Client: Which surface of the target does this minibinder cover?

Consultant: The target is PolC-type DNA polymerase III from an unclassified Mycoplasma. The binder lays its third helix across a target helix, several loops and a cluster of acidic residues, with its first and fourth helices touching the flanks. The structures and changes in binding described here are all computed, and none is measured.

Client: The target sequence is: MYPNSYIVLDIETTGLSPNLHEITEIAAIKVINNQVAERFSKLVKINGPLPDFISKLTHITWDMLQNQAPIEKVMQDFIEFIQDLPLIGHNIVRFDIKFLQHYAIKTQGHVFTNEIIDTLMLSRNRLRLPNYKLGTICDYYFIPYDASENHRALADCEVTLECYKFLTK

The starting binder, 67 residues long, is: GVDAIIARLNKLDSFPEVLAYVEEAADAGLNMYAVKSLAFEYSVQQIDRGNDQFDRDELLEFEKSIN

Predicted structure:
């Protein structure tokens, strides 16, 4: 039985290791009784600099981040937003939660105990596909998603939410 | 330019393909700091989106080569 109230989340980072890299964006969609209730989307000030050529790939520029709240404040707001709801994301177990847990402990002394549902793992259990990339699952369910475009975190949250709905029908 | 490097990376669907392109770029005399940095970030995006043809440990080792 899958929850009907939950958080779908996605983050953007400067790399793979929380010990070396920073969160640049946190996005989430709160769903209550199968209805979208609220969206969260925050860019995060980083210690930088962020080279311009990287920004051409990510579409997140140094200037976009300079006047944003630091990770301490964004993490505080994120923890308040999600409460104890289940957390859903694509590859969340191996990617997003590693960063979120690290920075929640570091900045807030907080450990996430929320239920985690990974749409990559869920799709592997429910579907037979050549791979389980977010774009492949979207193609299977006819969800519009151009994997060759650079997507901001909230856009990936929207797509992941639709995937979850199909996967749990 | 940078746009050409990005266009090339966006056609690649595995880390071995990315490494092959990095070698091609070196042979062509491109700015290897930019090439390797973009290849790294592209690969992070692939892992974020669940592409299992990109390995986390291999990518972390590759990152050490970005001088």
């Amino acid at each position: 039985m899958y929850p009907n109230s939950y958080i779908v989340l996605d983050i953007e980072t400067t790399g793979l290791s929380p010990n070396l890299h920073e969160i640049t964006e946190i996005a989430a969609i709160k769903v209550i009784n199968n209805q979208v209730a609220e969206r969260f989307s925050k860019l995060v000030k980083i210690n930088g600099p962020l080279p311009d050529f990287i920004s051409k790939l990510t579409h997140i520029t140094w200037d976009m981040l300079q006047n944003q709240a630091p990770i301490e404040k964004v993490m505080q707001d994120f923890i308040e937003f999600i409460q104890d709801l289940p957390l859903i994301g694509h590859n969340i177990v191996r990617f997003d939660i590693k960063f979120l847990q690290h920075y929640a402990i570091k900045t807030q002394g907080h450990v996430f105990t929320n239920e985690i549902i990974d749409t990559l793992m869920l799709s592997r259990n429910r579907l037979r596909l050549p791979n389980y990339k977010l774009g492949t699952i979207c193609d299977y369910y006819f969800i519009p998603y151009d994997a060759s475009e650079n997507h901001r975190a909230l856009a990936d949250c929207e797509v992941t939410l639709e995937c979850y709905k199909f996967l749990t029908k | 330019g940078v746009d050409a490097i990005i266009a090339r990376l966006n056609k690649l669907d595995s880390f071995p393909e990315v490494l092959a392109y990095v070698e091609e770029a070196a042979d062509a005399g491109l700015n290897m700091y930019a090439v390797k940095s973009l290849a790294f970030e592209y690969s992070v995006q692939q892992i974020d989106r669940g592409n299992d043809q990109f390995d986390r440990d291999e990518l972390l080792e590759f990152e050490k080569s970005i001088n």

Binder Arg56, in helix 4, rests against target Leu16. Does R56K improve predicted binding, or is it a liability?

Consultant: Neither; it's predicted to be neutral. Lysine keeps the Leu16 contact, and its similarly long, positive side chain probably does the same job. The starting design remains the incumbent, the best so far, on which the next design is built.

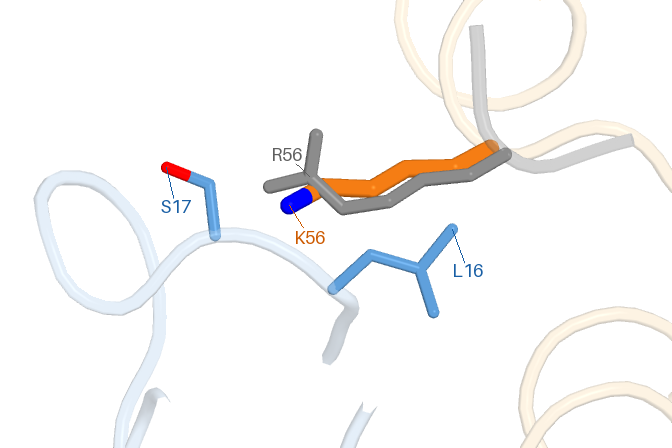
R56K beside target Leu16 and Ser17, with the old side chain gray, the new one orange and target residues blue. These views use one predicted model apiece and draw its polar contacts as dashes; some don't hold up in repeat predictions, and the text doesn't count them.

Client: Binder Ile6, in helix 1, touches target Lys56 and Leu57. Tell me whether the I6V variant gains or loses affinity.

Consultant: It gains predicted affinity and becomes the incumbent. Valine keeps both contacts, while binder Tyr33 picks up target Pro51 and binder Tyr42 meets Leu57. The smaller side chain may let the helices settle more snugly, although binder Glu41 also approaches the like-charged target Glu12.

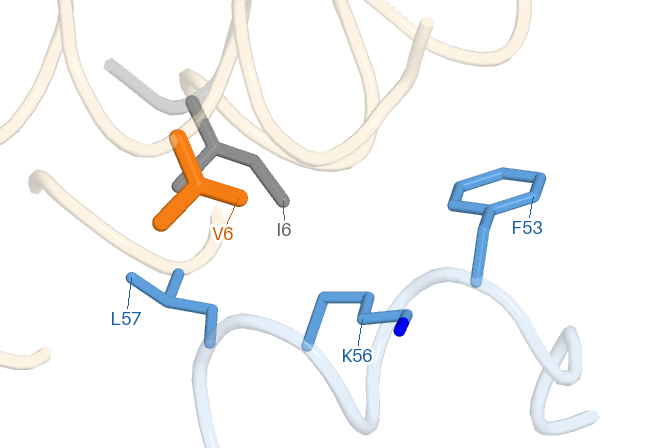
I6V with target Phe53, Lys56 and Leu57.

Client: In binder helix 3, Tyr33 lies against target Pro51 and Phe53, while Gln45 only grazes target Glu12, Leu57 and Thr58. Assess whether Y33F with Q45Y is likely to gain or lose affinity.

Consultant: Likely to lose a great deal, so neither substitution is kept. The prediction cannot place this binder reliably, leaving no new contacts to interpret. A bulky ring at position 45 might crowd the interface, but its effect can't be separated from the loss of the hydroxyl at 33.

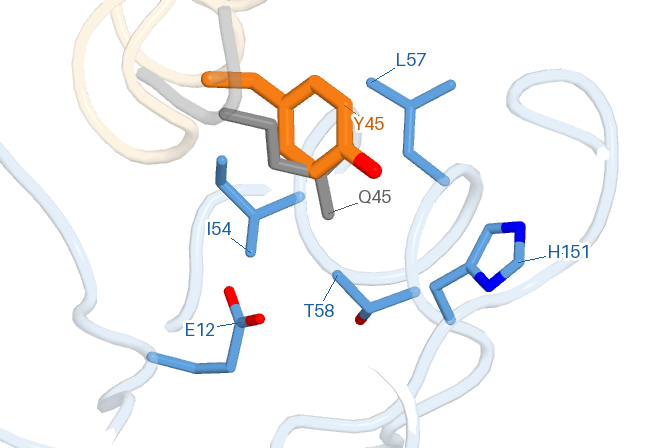
Q45Y with target Glu12, Ile54, Leu57, Thr58 and His151.

Client: Binder Ala34, also in helix 3, touches target Phe53. Classify the effect of A34E on affinity: enhancing, neutral, or detrimental?

Consultant: Enhancing, in the prediction, and A34E is carried forward. Glu34 still contacts Phe53 and forms no salt bridge. A side chain larger than alanine's methyl may simply cover more of the aromatic ring.

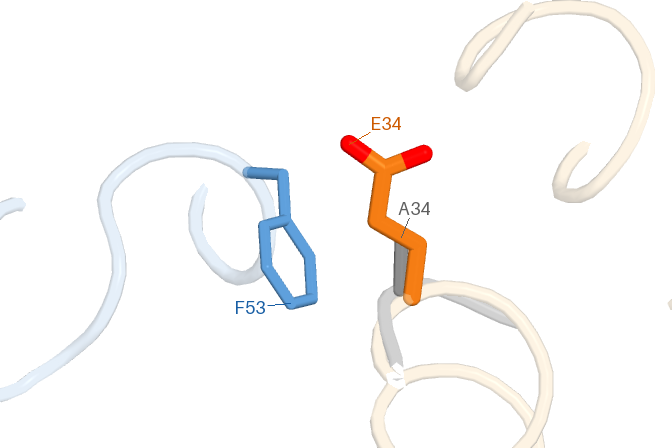
A34E next to target Phe53.

Client: Binder Asp48, near the end of helix 3, touches target Phe95 and sits close to target Asp10, Glu12 and Asp96. Does D48K improve binding, or is it a liability?

Consultant: It improves predicted binding and joins the incumbent. Lys48 keeps Phe95, packs against Glu12, forms salt bridges with target Asp10, Glu12 and Asp156, and hydrogen-bonds to the backbone of target Ile11. The close approach of binder Glu41 to Glu12 also disappears. Taking a negative charge out of an acidic pocket probably relieves repulsion; this comparison alone can't say whether the new bridges add anything.

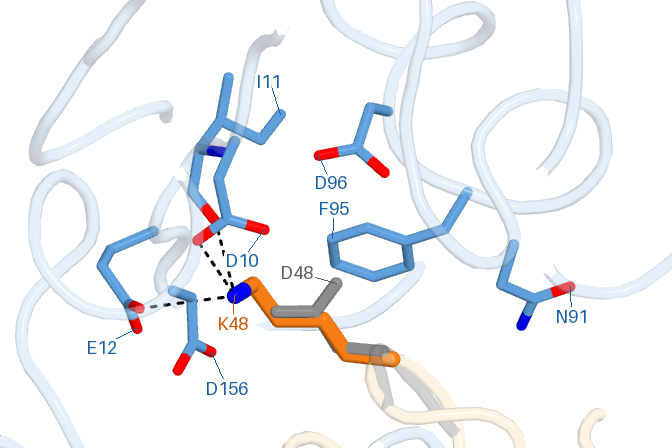
D48K among target Asp10, Ile11, Glu12, Phe95, Asp96 and Asp156.

Client: K48I replaces that lysine, with its salt bridges, hydrogen bond and Phe95 contact. Tell me whether this variant gains or loses affinity.

Consultant: It loses predicted affinity heavily, and Lys48 stays. No dependable bound arrangement emerges, so the reason is uncertain. Isoleucine is hydrophobic and branches close to the backbone, which may make it an awkward fit among carboxylates.

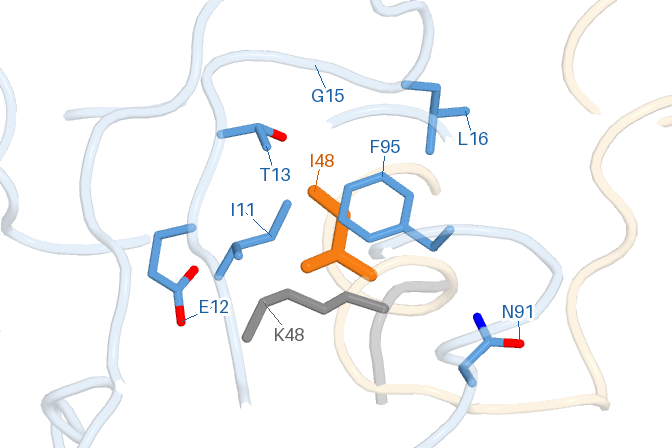
K48I with target Glu12, Thr13, Asn91 and Phe95.

Client: Binder Leu38, within helix 3, nestles against target Phe53, Ile54 and Leu57. Is L38P likely to gain or lose affinity?

Consultant: Likely to lose it, by a large predicted margin, so Leu38 is retained. Pro38 reaches only Phe53. Binder Val2, Val6 and Tyr33 also lose contact with target Lys56, Leu57 and Phe53, respectively. Proline lacks the amide hydrogen that helical hydrogen bonding needs, and the scattered losses suggest a distorted helix.

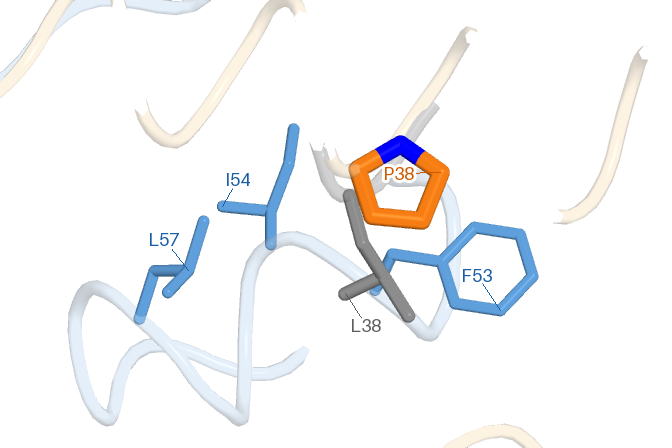
L38P against target Phe53, Ile54 and Leu57.

Client: Binder Glu41, in helix 3, contacts target Ile54, Leu57 and Thr58, and binder Leu59, in helix 4, contacts target Leu16. How would you classify E41M with L59V: enhancing, neutral, or detrimental?

Consultant: Enhancing, as modelled, and both enter the incumbent. Met41 lies against target Thr14 and Ile54, and Val59 keeps Leu16. Binder Val6 gains contact with target Lys56, while binder Leu38 lets go of Leu57. Methionine may suit this partly hydrophobic spot near the acidic pocket better than glutamate, but neither substitution can be credited alone.

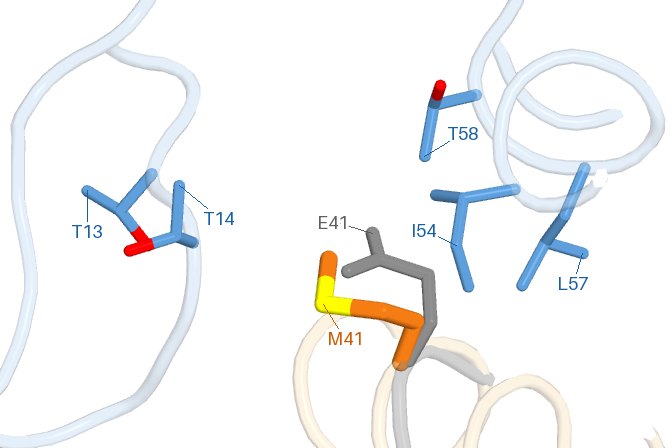
E41M with target Thr13, Thr14, Ile54, Leu57 and Thr58.

Client: Binder Gln45 now touches target Leu57 and hydrogen-bonds to target Asn150. Binder Gly50, in the loop after helix 3, just brushes target His90, Asn91, Leu120, Tyr132 and Lys133. Does Q45V with G50W improve binding, or is it a liability?

Consultant: It's a predicted liability, and the pair is dropped. Trp50 spreads over target Asn91, Arg94, Leu120, Arg124 and Tyr132, but Val45 touches Asn150 without the hydrogen bond. Binder Val44 loses target Phe95, and binder Arg49 loses its bond to the backbone of target His151. These losses may outweigh the added packing, though either substitution could be responsible.

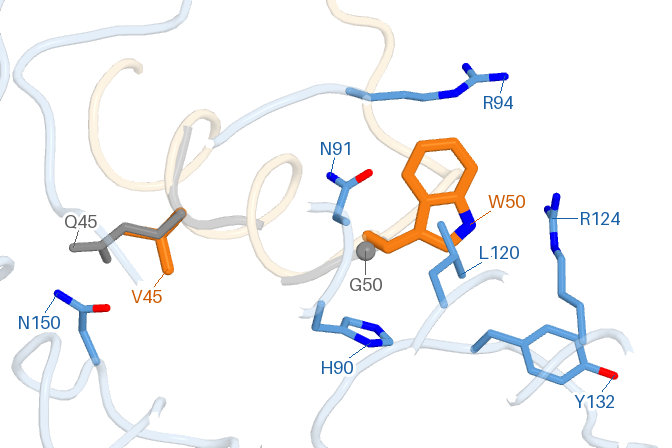
G50W and Q45V with target Asn91, Arg94, Leu120, Arg124, Tyr132 and Asn150.

Client: Binder Arg49 ends helix 3. On the target, it makes a salt bridge with Asp156, hydrogen bonds with Tyr145, Asn150 and the His151 backbone, and a backbone-to-backbone bond with Leu134. Tell me whether R49M gains or loses affinity.

Consultant: Neither; predicted affinity is about unchanged, and Arg49 stays. Met49 keeps the Leu134 bond, adds a backbone hydrogen bond with target His90 and leans on Tyr145. Those contacts may compensate, or arginine's polar network may do little more than repay the cost of shedding water.

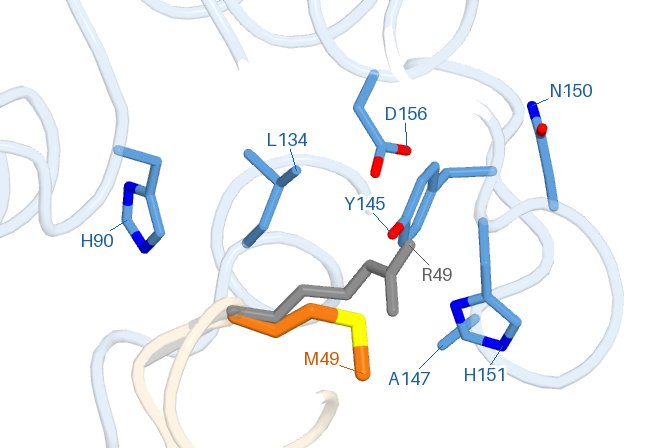
R49M with target His90, Leu134, Tyr145, Asn150, His151 and Asp156.

Client: Binder Leu38 currently touches target Phe53 and Ile54. Assess whether L38V is likely to gain or lose affinity.

Consultant: Likely neither; affinity is expected to hold, and the incumbent stands. Val38 keeps Phe53 and trades Ile54 for target Leu57, while binder Asp3 gains packing against target Lys56. A smaller hydrophobic residue seems acceptable here provided that, unlike proline, it preserves the helix's hydrogen bonds.

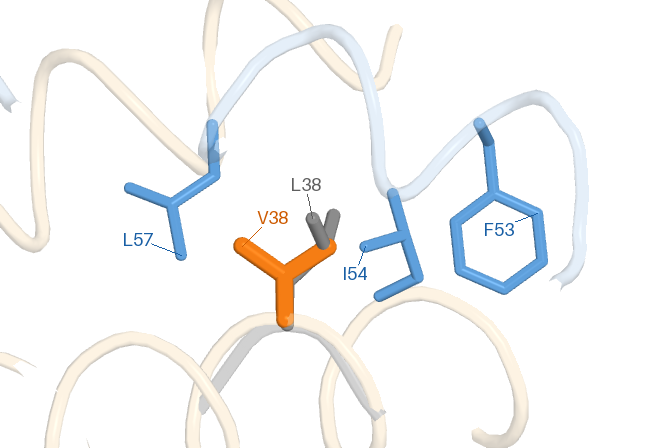
L38V beside target Phe53, Ile54 and Leu57.

Client: Binder Lys48 still pairs with target Asp10, Glu12 and Asp156, bonds to the Ile11 backbone and touches Phe95. Classify K48G: enhancing, neutral, or detrimental?

Consultant: Neutral, by prediction, so the incumbent keeps lysine. Gly48 hardly reaches target His90, Asn91 and Phe95. Binder Gln45 gains a hydrogen bond to the backbone of target Leu57, while target Asn150 loses its packing with Gln45 and its bond to binder Arg49. Since the salt bridges appear dispensable, D48K probably helps mainly by removing aspartate. Glycine may pass because it brings neither that charge nor isoleucine's branched bulk.

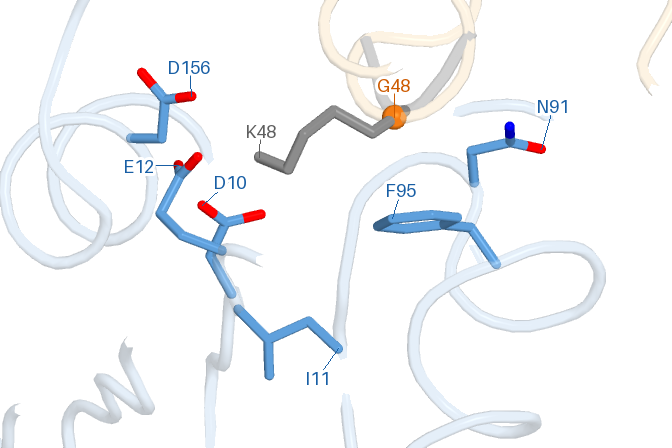
K48G with target Asp10, Ile11, Glu12, Asn91, Phe95 and Asp156.

Client: Binder Glu34 rests on target Phe53. Does E34K improve binding, or is it a liability?

Consultant: Neither; the computed effect is neutral, and Glu34 remains. Lys34 touches the same ring. That a charge reversal matters so little suggests the carbon portion of the side chain does the work.

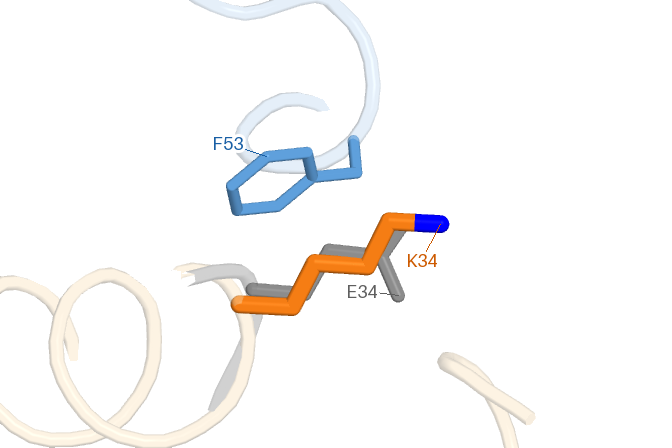
E34K next to target Phe53.

Client: Binder Ser37, a helical turn beyond Glu34, shares its contact with target Phe53. Tell me whether E34I with S37M gains or loses affinity.

Consultant: Neither; modelled affinity is about the same, and the pair isn't adopted. Both new residues touch Phe53, and Met37 extends to target Ile54. This patch may already be adequately covered, although opposing effects of the two substitutions could also cancel.

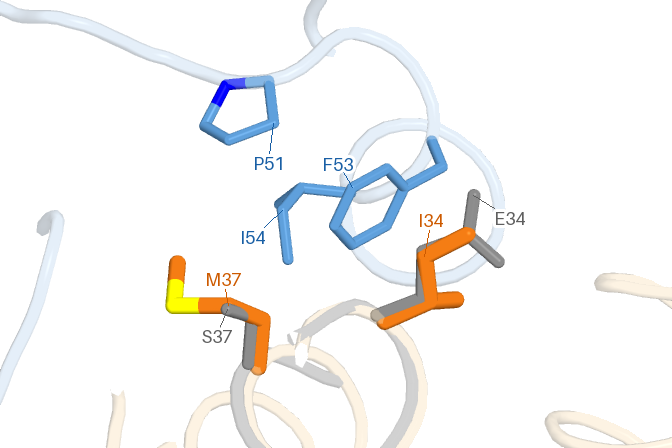
S37M and E34I with target Pro51, Phe53 and Ile54.

Client: Binder Arg56 now lies against target Leu16, hydrogen-bonds to its backbone and sits near the like-charged target Lys98. Assess whether R56E is likely to gain or lose affinity.

Consultant: Likely neither; predicted affinity holds, and Arg56 stays. Glu56 keeps the Leu16 packing and forms a salt bridge with Lys98, but the hydrogen bond goes, and binder Val6 loses target Leu57. The exchange may be roughly even, or water may screen the charges here.

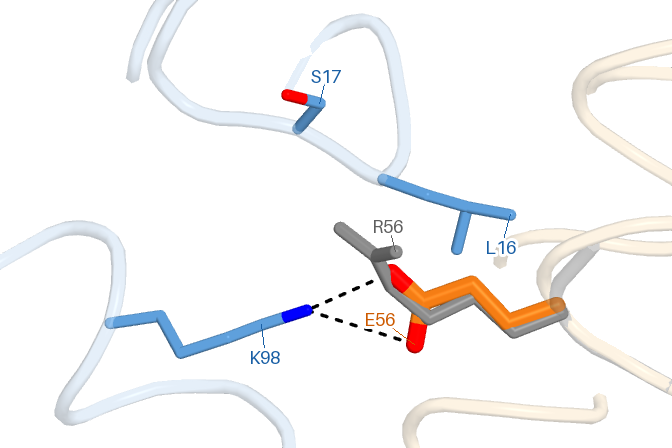
R56E with target Leu16, Ser17 and Lys98.

Client: Binder Leu60, in helix 4, also touches target Leu16. Is L60Q enhancing, neutral, or detrimental?

Consultant: Neutral in the prediction, so Leu60 is kept. Gln60 still meets Leu16, binder Asn10 gains contact with target Ser148, and binder Arg49 adds a backbone hydrogen bond with target His90. Glutamine's methylene groups may provide enough packing at this position.

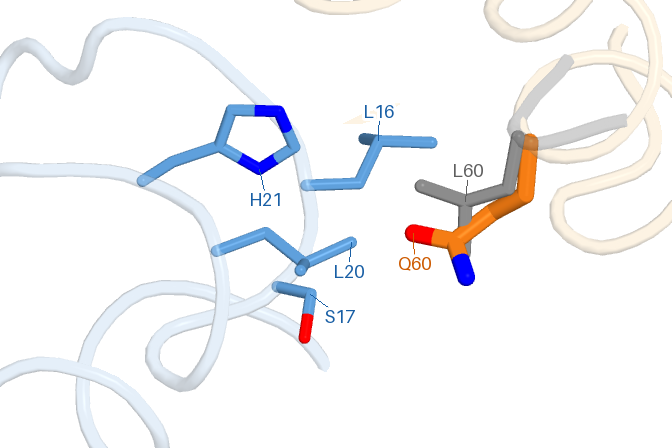
L60Q with target Leu16, Ser17, Leu20 and His21.

Client: Which design is best overall?

Consultant: The incumbent carrying I6V, A34E, E41M, D48K and L59V, which is predicted to bind far better than the start, with a confidently modelled interface.

Its sequence is: GVDAIVARLNKLDSFPEVLAYVEEAADAGLNMYEVKSLAFMYSVQQIKRGNDQFDRDEVLEFEKSIN

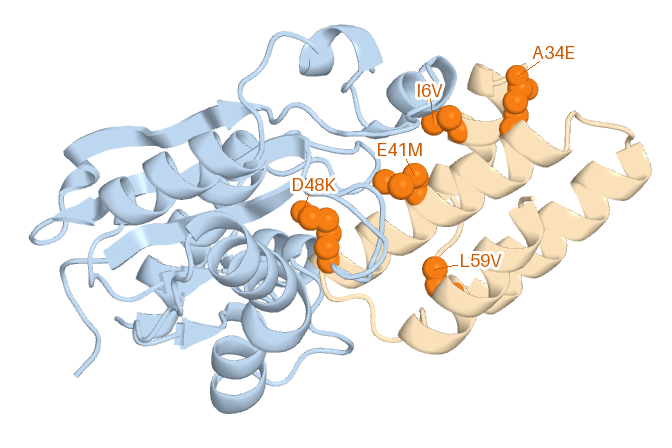
The whole final complex, with the target pale blue, the binder pale orange and the side chains that differ from the start as orange spheres.

Client: What does this target want from a binder?

Consultant: The predictions favor an intact helix 3 carrying most of the interface. Against target Phe53, Ile54 and Leu57, they favor leucine or valine at binder position 38, valine over isoleucine at 6, and something larger than alanine at 34, of either charge. Binder Met41 and Val59 are favored as a pair. Facing the target's acidic pocket, binder position 48 does about as well with glycine as with lysine.

There is latitude at binder position 49, where arginine and methionine both keep the backbone bond to target Leu134, and at 56 and 60, where every side chain tried still touches target Leu16. The predictions argue against aspartate or isoleucine at 48, proline at 38, and both pairs that replace binder Gln45, making glutamine the cautious choice there.